# Designing a minibinder against a Streptomyces fibronectin type III-like domain

This site on a Streptomyces fibronectin type III-like domain-containing protein poses a mixed chemical problem: aromatic side chains lie among charged residues and exposed backbone groups. A helical binder must cover the greasy surfaces without stranding polar atoms. All structures and outcomes here are computed, so the effects are plausible but untested.

Target: MSATPDSVTVRVRNTGSRPGSDTVQIYLAPAPAPDAPERPARWLAGFARVTAAPGGSVEVTVPVEARAYQVWDEEAYGWKTVPGTYEVQAARSLADVRATTTVDITA

Starting binder: SKKEERKKKITEKYLKKFLKLSKKALKLHFKRKKTEESKKKIKEALKEVRLAVNDFRGIIPSFYKIFEIMQEIAAKLINFVLDN

Structure prediction before any mutation:
Amino acid sequence: MSATPDSVTVRVRNTGSRPGSDTVQIYLAPAPAPDAPERPARWLAGFARVTAAPGGSVEVTVPVEARAYQVWDEEAYGWKTVPGTYEVQAARSLADVRATTTVDITA
Amino acid sequence: SKKEERKKKITEKYLKKFLKLSKKALKLHFKRKKTEESKKKIKEALKEVRLAVNDFRGIIPSFYKIFEIMQEIAAKLINFVLDN
């Protein structure tokens, strides 16, 4: 698993005995920072469907929009990037995180 | 307070948008005939659901449980539609 600010690449292995589809969900979880605005603990930033043969694997690259790192700033009347370290979670669901990495976001 | 009423109005706006987009995705999913074009439209509709939830995240104060509910529903909707 690897990530840039613009995308996440995940390797998905089918360990089952039949061909299968799976959905990969990407969540962002910001590391605590003293100057950051309040935000939820994590949020859905992307998804993709993948299919792999039994015993095989596939790599998928999921794009992440800049908005995923932004909050609305009322005084500037616009979206503002919140710099910092973000944990990137590849999951099958909210409760089933399978891999993590980090990305550093600059303004 | 006026601040609380503004947050309530924003929340209602995004909840309505979320429900409309989720319904669109489900209607497309349950059509009898699936073409490559209709499958693409389903993925685009799910992306619109995700984007609406993310926009709500960016605008709200972080203490609203409604965002968490929308995200849970969106995550489940995405898996349901794409896995079937």

Changes always refer to the binder. Each round is compared with the baseline, the best design so far, initially this starting binder.

## Round 1

L46W/S62R/Q71I/A75N alters Leu46, against target Phe47; Ser62, near target Glu38; Gln71, hydrogen-bonded to the target's Arg42 and Leu44 backbone; and Ala75, beside target Gln25 and Leu94. The set is predicted to weaken binding greatly. The binder shifts, and although Arg62 pairs with target Glu38, Trp46 and Ile71 find no stable partners. Isoleucine cannot replace glutamine's hydrogen bonds, a likely cost.

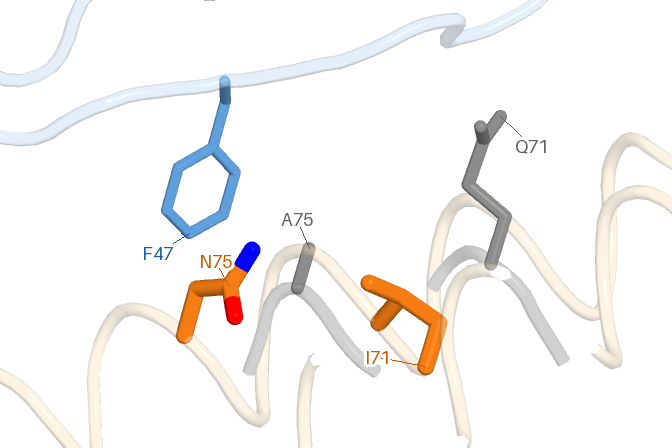
Q71I and A75N near target Phe47, with the old binder overlaid on the new pose (old side chains gray, new orange, target blue). The close-ups each come from a single predicted structure, whose polar contacts are dashed; some don't hold up in repeat predictions, and the text doesn't count them.

## Round 2

Q71M/A75N/I78Q revisits Gln71 and Ala75 and replaces Ile78, which rests on target Phe47. This is predicted to be severely damaging. No reliable placement emerges, perhaps because both backbone hydrogen bonds and nonpolar packing are sacrificed.

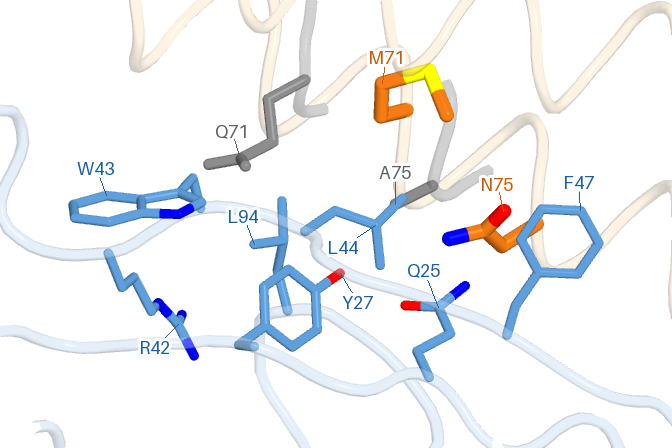
Q71M and A75N overlaid on the earlier pose, near target Gln25, Arg42 and Leu44.

## Round 3

K47Y/N54E/A75S/D83Q changes Lys47, paired with target Glu65; Asn54, grazing target Arg67; Ala75; and Asp83, bonded to target Thr23. Binding is predicted to weaken. Every new side chain makes hydrogen bonds, including Ser75 to target Gln25 and Leu94, but these may not repay the cost of shedding water and losing a salt bridge.

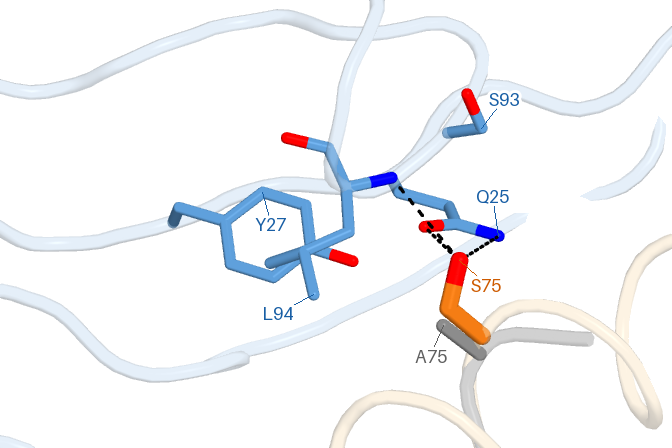
A75S beside target Gln25 and Leu94.

## Round 4

R6H/G58T/Q71I/D83Y replaces Arg6, paired with target Glu74; Gly58, whose backbone bonds to target Trp72; and the hydrogen-bonding Gln71 and Asp83. The change is predicted to be highly damaging. The binder has no dependable pose; crowding at Gly58 and losing Gln71's amide are plausible causes.

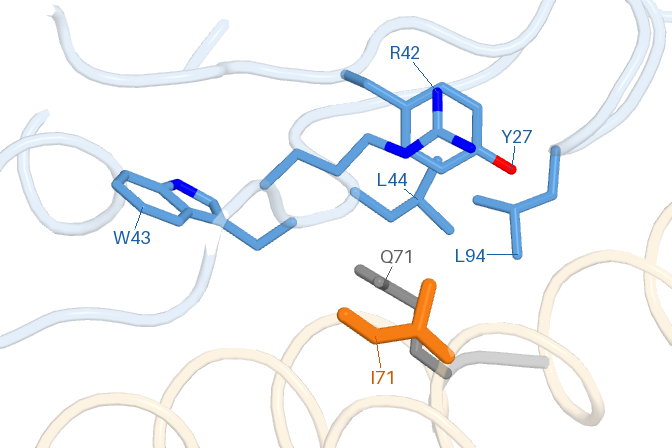
Q71I near target Arg42, Trp43 and Leu44.

## Round 5

R50Q/D55T/F67M changes Arg50, which covers target Leu44 through Phe47 and pairs with target Glu65; Asp55, paired with target Arg67; and Phe67, against target Pro40 and Trp43. Binding is predicted to weaken sharply. Gln50 and Thr55 offer hydrogen bonds instead of salt bridges, and Met67 misses the tryptophan, so electrostatics and packing probably both suffer.

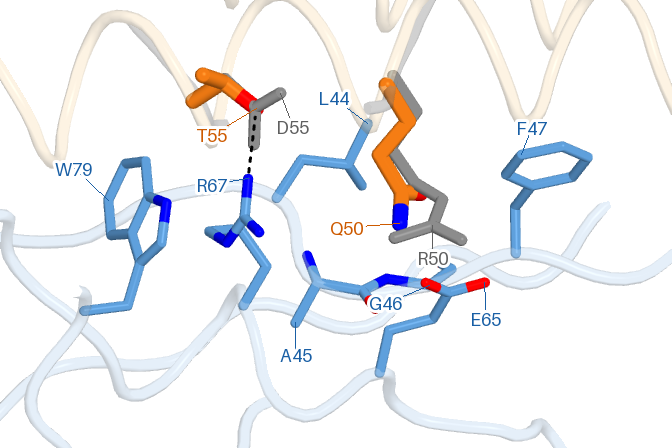
R50Q and D55T near target Phe47, Glu65 and Arg67.

## Round 6

F63M/F67W/D83Q alters Phe63, which has no lasting target contact, alongside Phe67 and Asp83. The combination is predicted to be tolerated, with no clear gain. Trp67 still covers target Pro40 and Trp43, and Gln83 still bonds to target Thr23, suggesting that similar chemistry suffices.

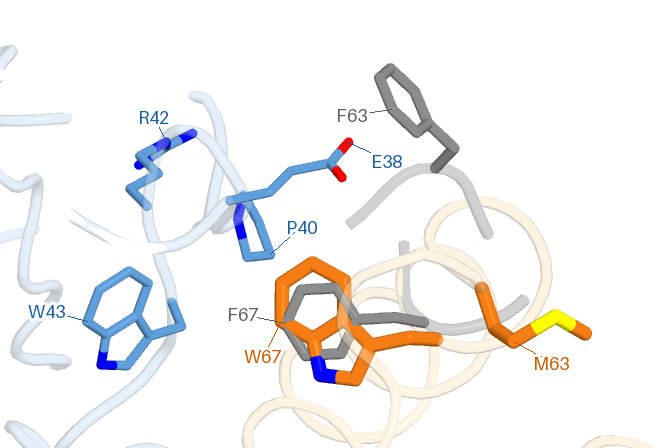
F67W and F63M near target Pro40 and Trp43.

## Round 7

R6Y/R50M/D55K/A75N replaces the salt-bridging Arg6, Arg50 and Asp55, plus the compact Ala75. Predicted binding weakens greatly. Met50 preserves the strand packing and Asn75 gains hydrogen bonds, but Lys55 brings positive charge beside target Arg67, where repulsion is likely.

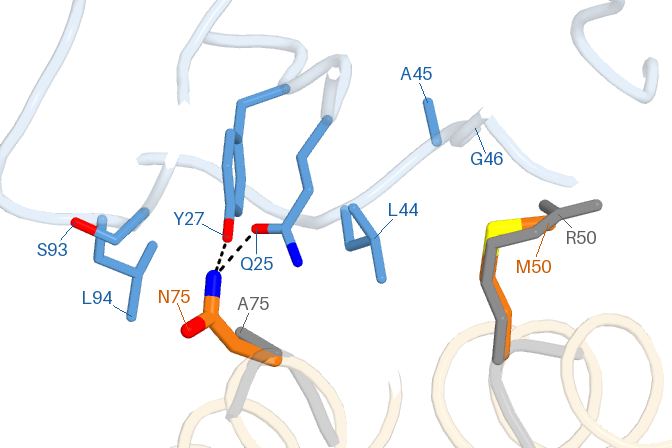
R50M and A75N near target Gln25, Tyr27 and Leu44.

## Round 8

F63M/E68R/I78Q changes Phe63 again; Glu68, which skims target Pro40; and Ile78, on target Phe47. Heavy damage to binding is predicted. Gln78 still meets the ring, though a polar amide probably suits it poorly. Binder Gln71 also loses its bond to target Arg42.

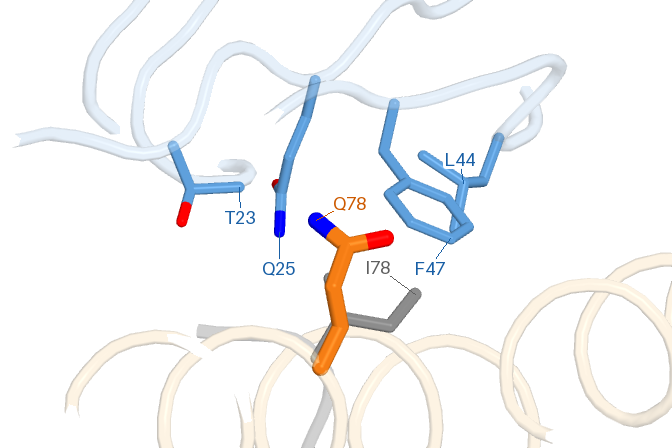
I78Q beside target Thr23 and Phe47.

## Round 9

K23E/H29F/K34D/R50M combines three positions lacking stable target contacts with Arg50, on the target strand. Binding is predicted to stay about level. Met50 covers target Leu44 through Phe47, and binder Asn54 gains a bond to the Leu44 backbone, suggesting that the arginine's charge is dispensable.

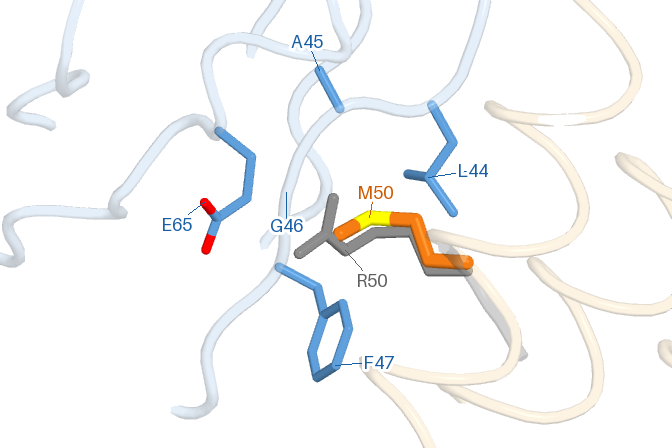
R50M against target Leu44 through Phe47.

## Round 10

L46M/L51N/R57S/A75M alters Leu46, on target Phe47; Leu51, near target Glu65; Ala75; and Arg57, which bonds to the backbone of target Arg67, Ala68 and Gln70. The result is predicted to be damaging. Ser57 retains only a contact with target Pro40, apparently too short to reach that backbone.

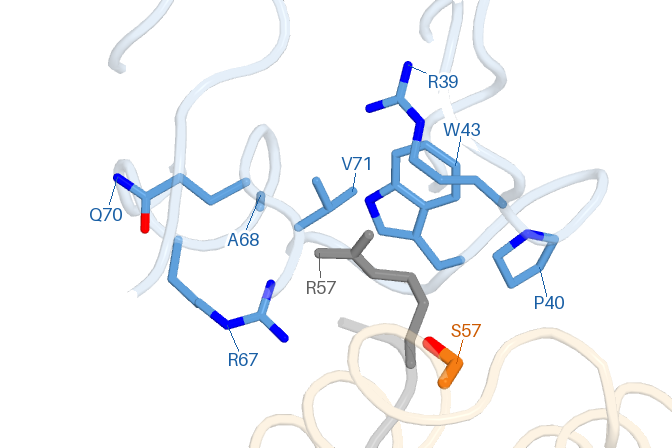
R57S near target Pro40, Arg67, Ala68 and Gln70.

## Round 11

K43T/R50M/D83N changes Lys43, at the edge of target Phe47; the strand-covering Arg50; and Asp83, bonded to target Thr23. This is predicted to strengthen binding, and all three changes enter the baseline. Met50 and Asn83 keep the packing and hydrogen bond, while binder Lys47, Leu51 and Asn54 engage target Phe47, Glu65 and Leu44, respectively. Closer packing may help, but R50M brings no gain in round 9, so it cannot take sole credit.

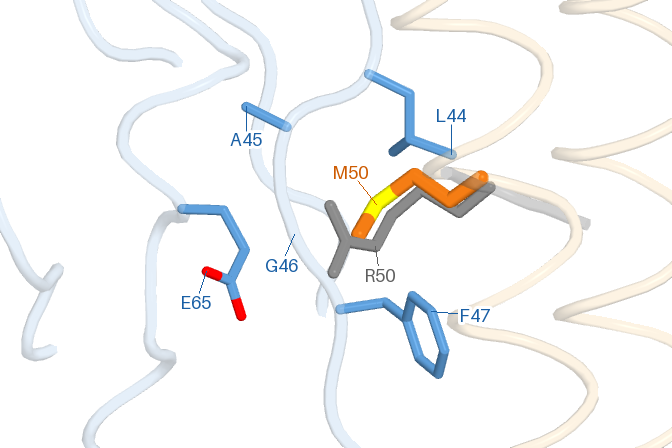
R50M near target Leu44, Phe47 and Glu65.

## Round 12

K39L/D55H/R57A/F67W replaces Lys39, near the like-charged target Arg49, together with salt-bridging Asp55, backbone-binding Arg57 and aromatic Phe67. The set is predicted to weaken binding drastically. Leu39 and Trp67 pack against the target, but His55 loses the salt bridge and Ala57 the hydrogen bonds. Those losses are the likelier causes, since Trp67 is tolerated in round 6.

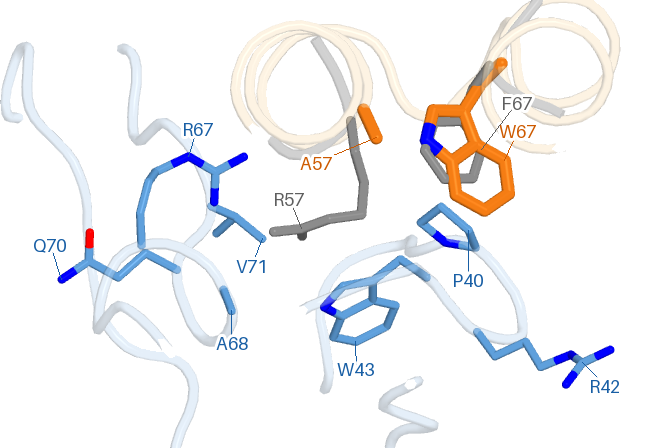
R57A and F67W near target Pro40, Trp43 and Gln70.

## Round 13

M50V/D55K/I78T/N83T changes Met50, along the target strand; Asp55, paired with target Arg67; Ile78, on target Phe47; and Asn83, bonded to target Thr23. Weaker binding is predicted. Val50 covers less strand, Lys55 faces a like charge, and Thr83 drops the hydrogen bond; each may contribute.

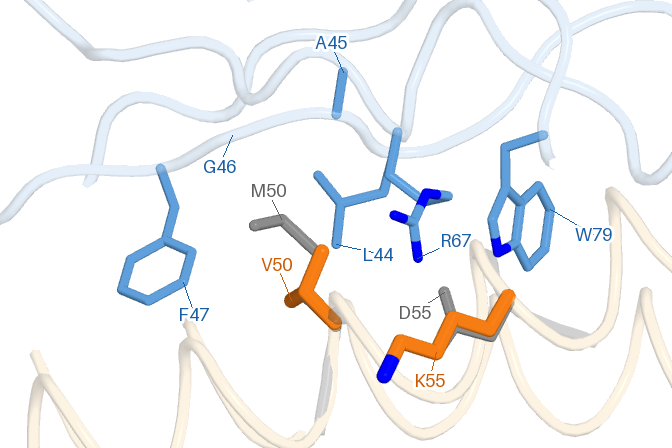
M50V and D55K near target Leu44, Phe47 and Arg67.

## Round 14

L51E/Y64R/F67P/L82W alters Leu51, against target Glu65; Tyr64, along target Glu38 through Pro40; Phe67, on target Pro40 and Trp43; and Leu82, on target Phe47 and Arg49. Together they are predicted to be very damaging. Trp82 packs more widely, but Glu51 approaches another acid, and Pro67 loses its contacts and may distort the third helix.

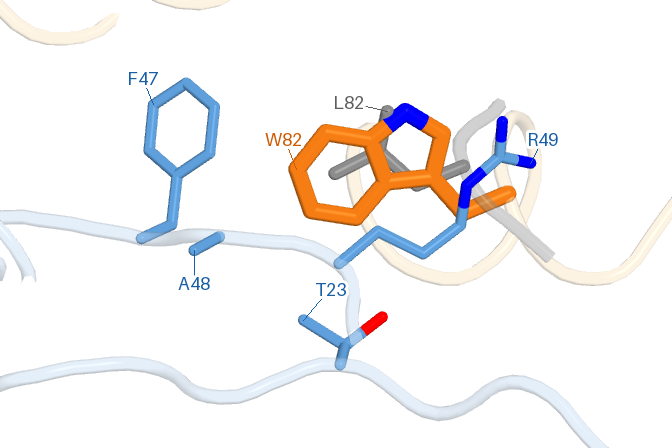
L82W beside target Thr23, Phe47, Ala48 and Arg49.

## Round 15

R6K/E68F/K76S changes Arg6, paired with target Glu74; Glu68, skimming target Pro40; and Lys76, with no settled partner. These changes are predicted to be tolerated without improving binding. Lys6 loses the salt bridge while Phe68 settles on the proline, so the effects may be minor or cancel.

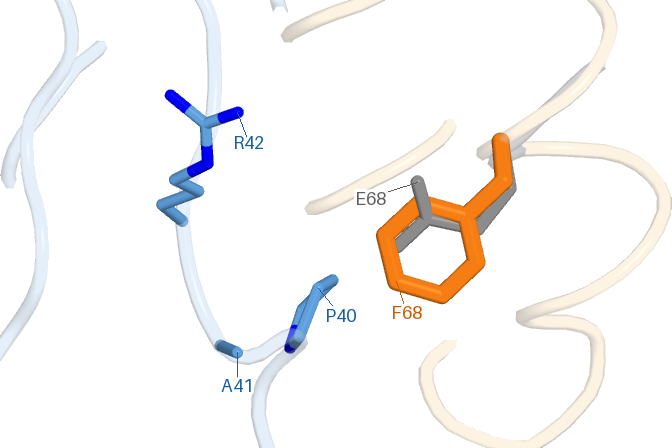
E68F beside target Pro40.

## Round 16

G58I/F67D/Q71D/E72M replaces Gly58, bonded to target Trp72; aromatic Phe67; backbone-binding Gln71; and Glu72, against target Leu94. Binding is predicted to weaken steeply. Ile58 gains packing but loses the backbone bond, Asp67 leaves target Trp43, and Asp71 bonds only to target Leu44. Short acids probably suit this partly nonpolar patch poorly.

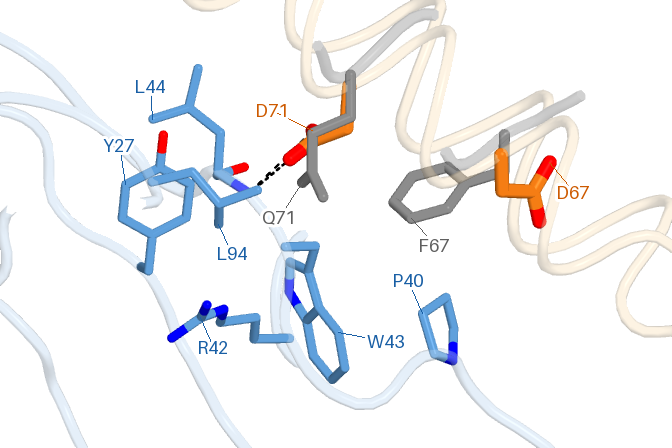
Q71D and F67D near target Pro40, Trp43 and Leu44.

## Round 17

M50F/D55F/I59W/I78E changes Met50 and Ile78, both on target Phe47, and Asp55 and Ile59, both on target Trp79. Severe damage is predicted. No credible pose is found, leaving the cause uncertain, though bulky rings may crowd the interface and Glu78 puts charge by a nonpolar surface.

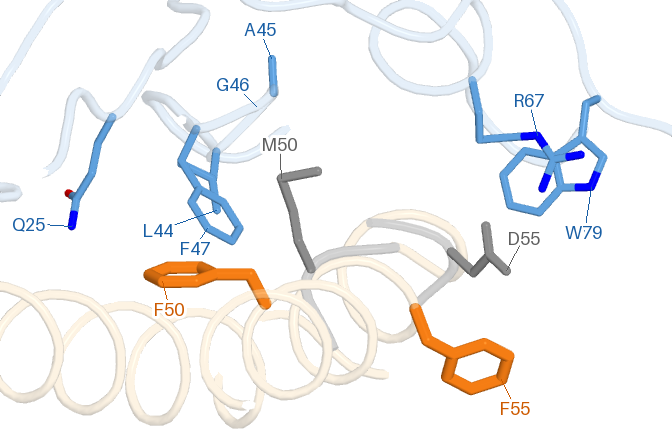
M50F and D55F near target Phe47, Arg67 and Trp79.

## Round 18

S22E/F63A/Y64R/I69K changes Tyr64, along target Glu38 through Pro40, and three residues without lasting target contacts. The combination is predicted to be advantageous and becomes the baseline. Arg64 retains the target's Arg39 backbone bond and Pro40 packing, while binder Pro61 reaches target Glu38. These contacts do not explain the gain, and Y64R also appears in the damaging round 14. A more polar binder surface might contribute.

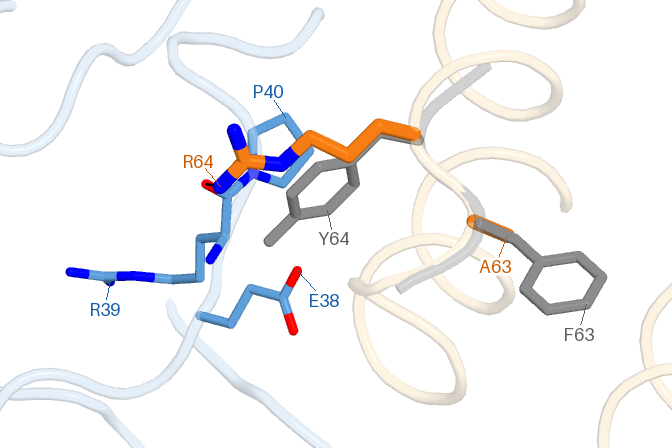
Y64R and F63A near target Glu38, Arg39 and Pro40.

## What this target wants

The best design overall, predicted to bind more strongly than the start, carries S22E/K43T/R50M/F63A/Y64R/I69K/D83N.

Final binder: SKKEERKKKITEKYLKKFLKLEKKALKLHFKRKKTEESKKKITEALKEVMLAVNDFRGIIPSARKIFEKMQEIAAKLINFVLNN

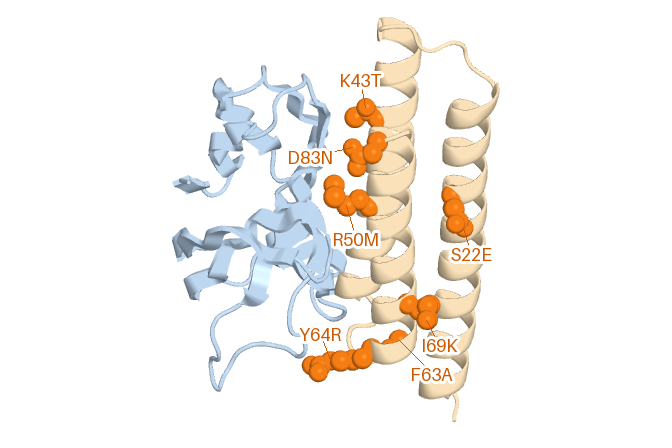
The final complex, with the target pale blue, the binder pale orange and changed side chains as orange spheres.

Because changes come in groups, individual preferences are inferences. The predictions favor keeping the binder's polar anchors: acidic Asp55 facing target Arg67, long Arg57 reaching the target backbone at Arg67, Ala68 and Gln70, and the Gln71 amide bonding to target Arg42 and Leu44. They also favor small Gly58 by target Trp72 and Ala75 by target Gln25. Every variant replacing any of these five fares worse.

Around those anchors, the predictions favor an aromatic at binder position 67 over target Pro40 and Trp43, nonpolar Ile78 on target Phe47, and a long, flexible side chain such as Met50 along the target strand. Binder position 83 accepts an acid or amide that bonds to target Thr23.

The predictions disfavor like charges beside target Glu65 or Arg67, proline at binder position 67, and extra contacts bought by giving up backbone hydrogen bonds.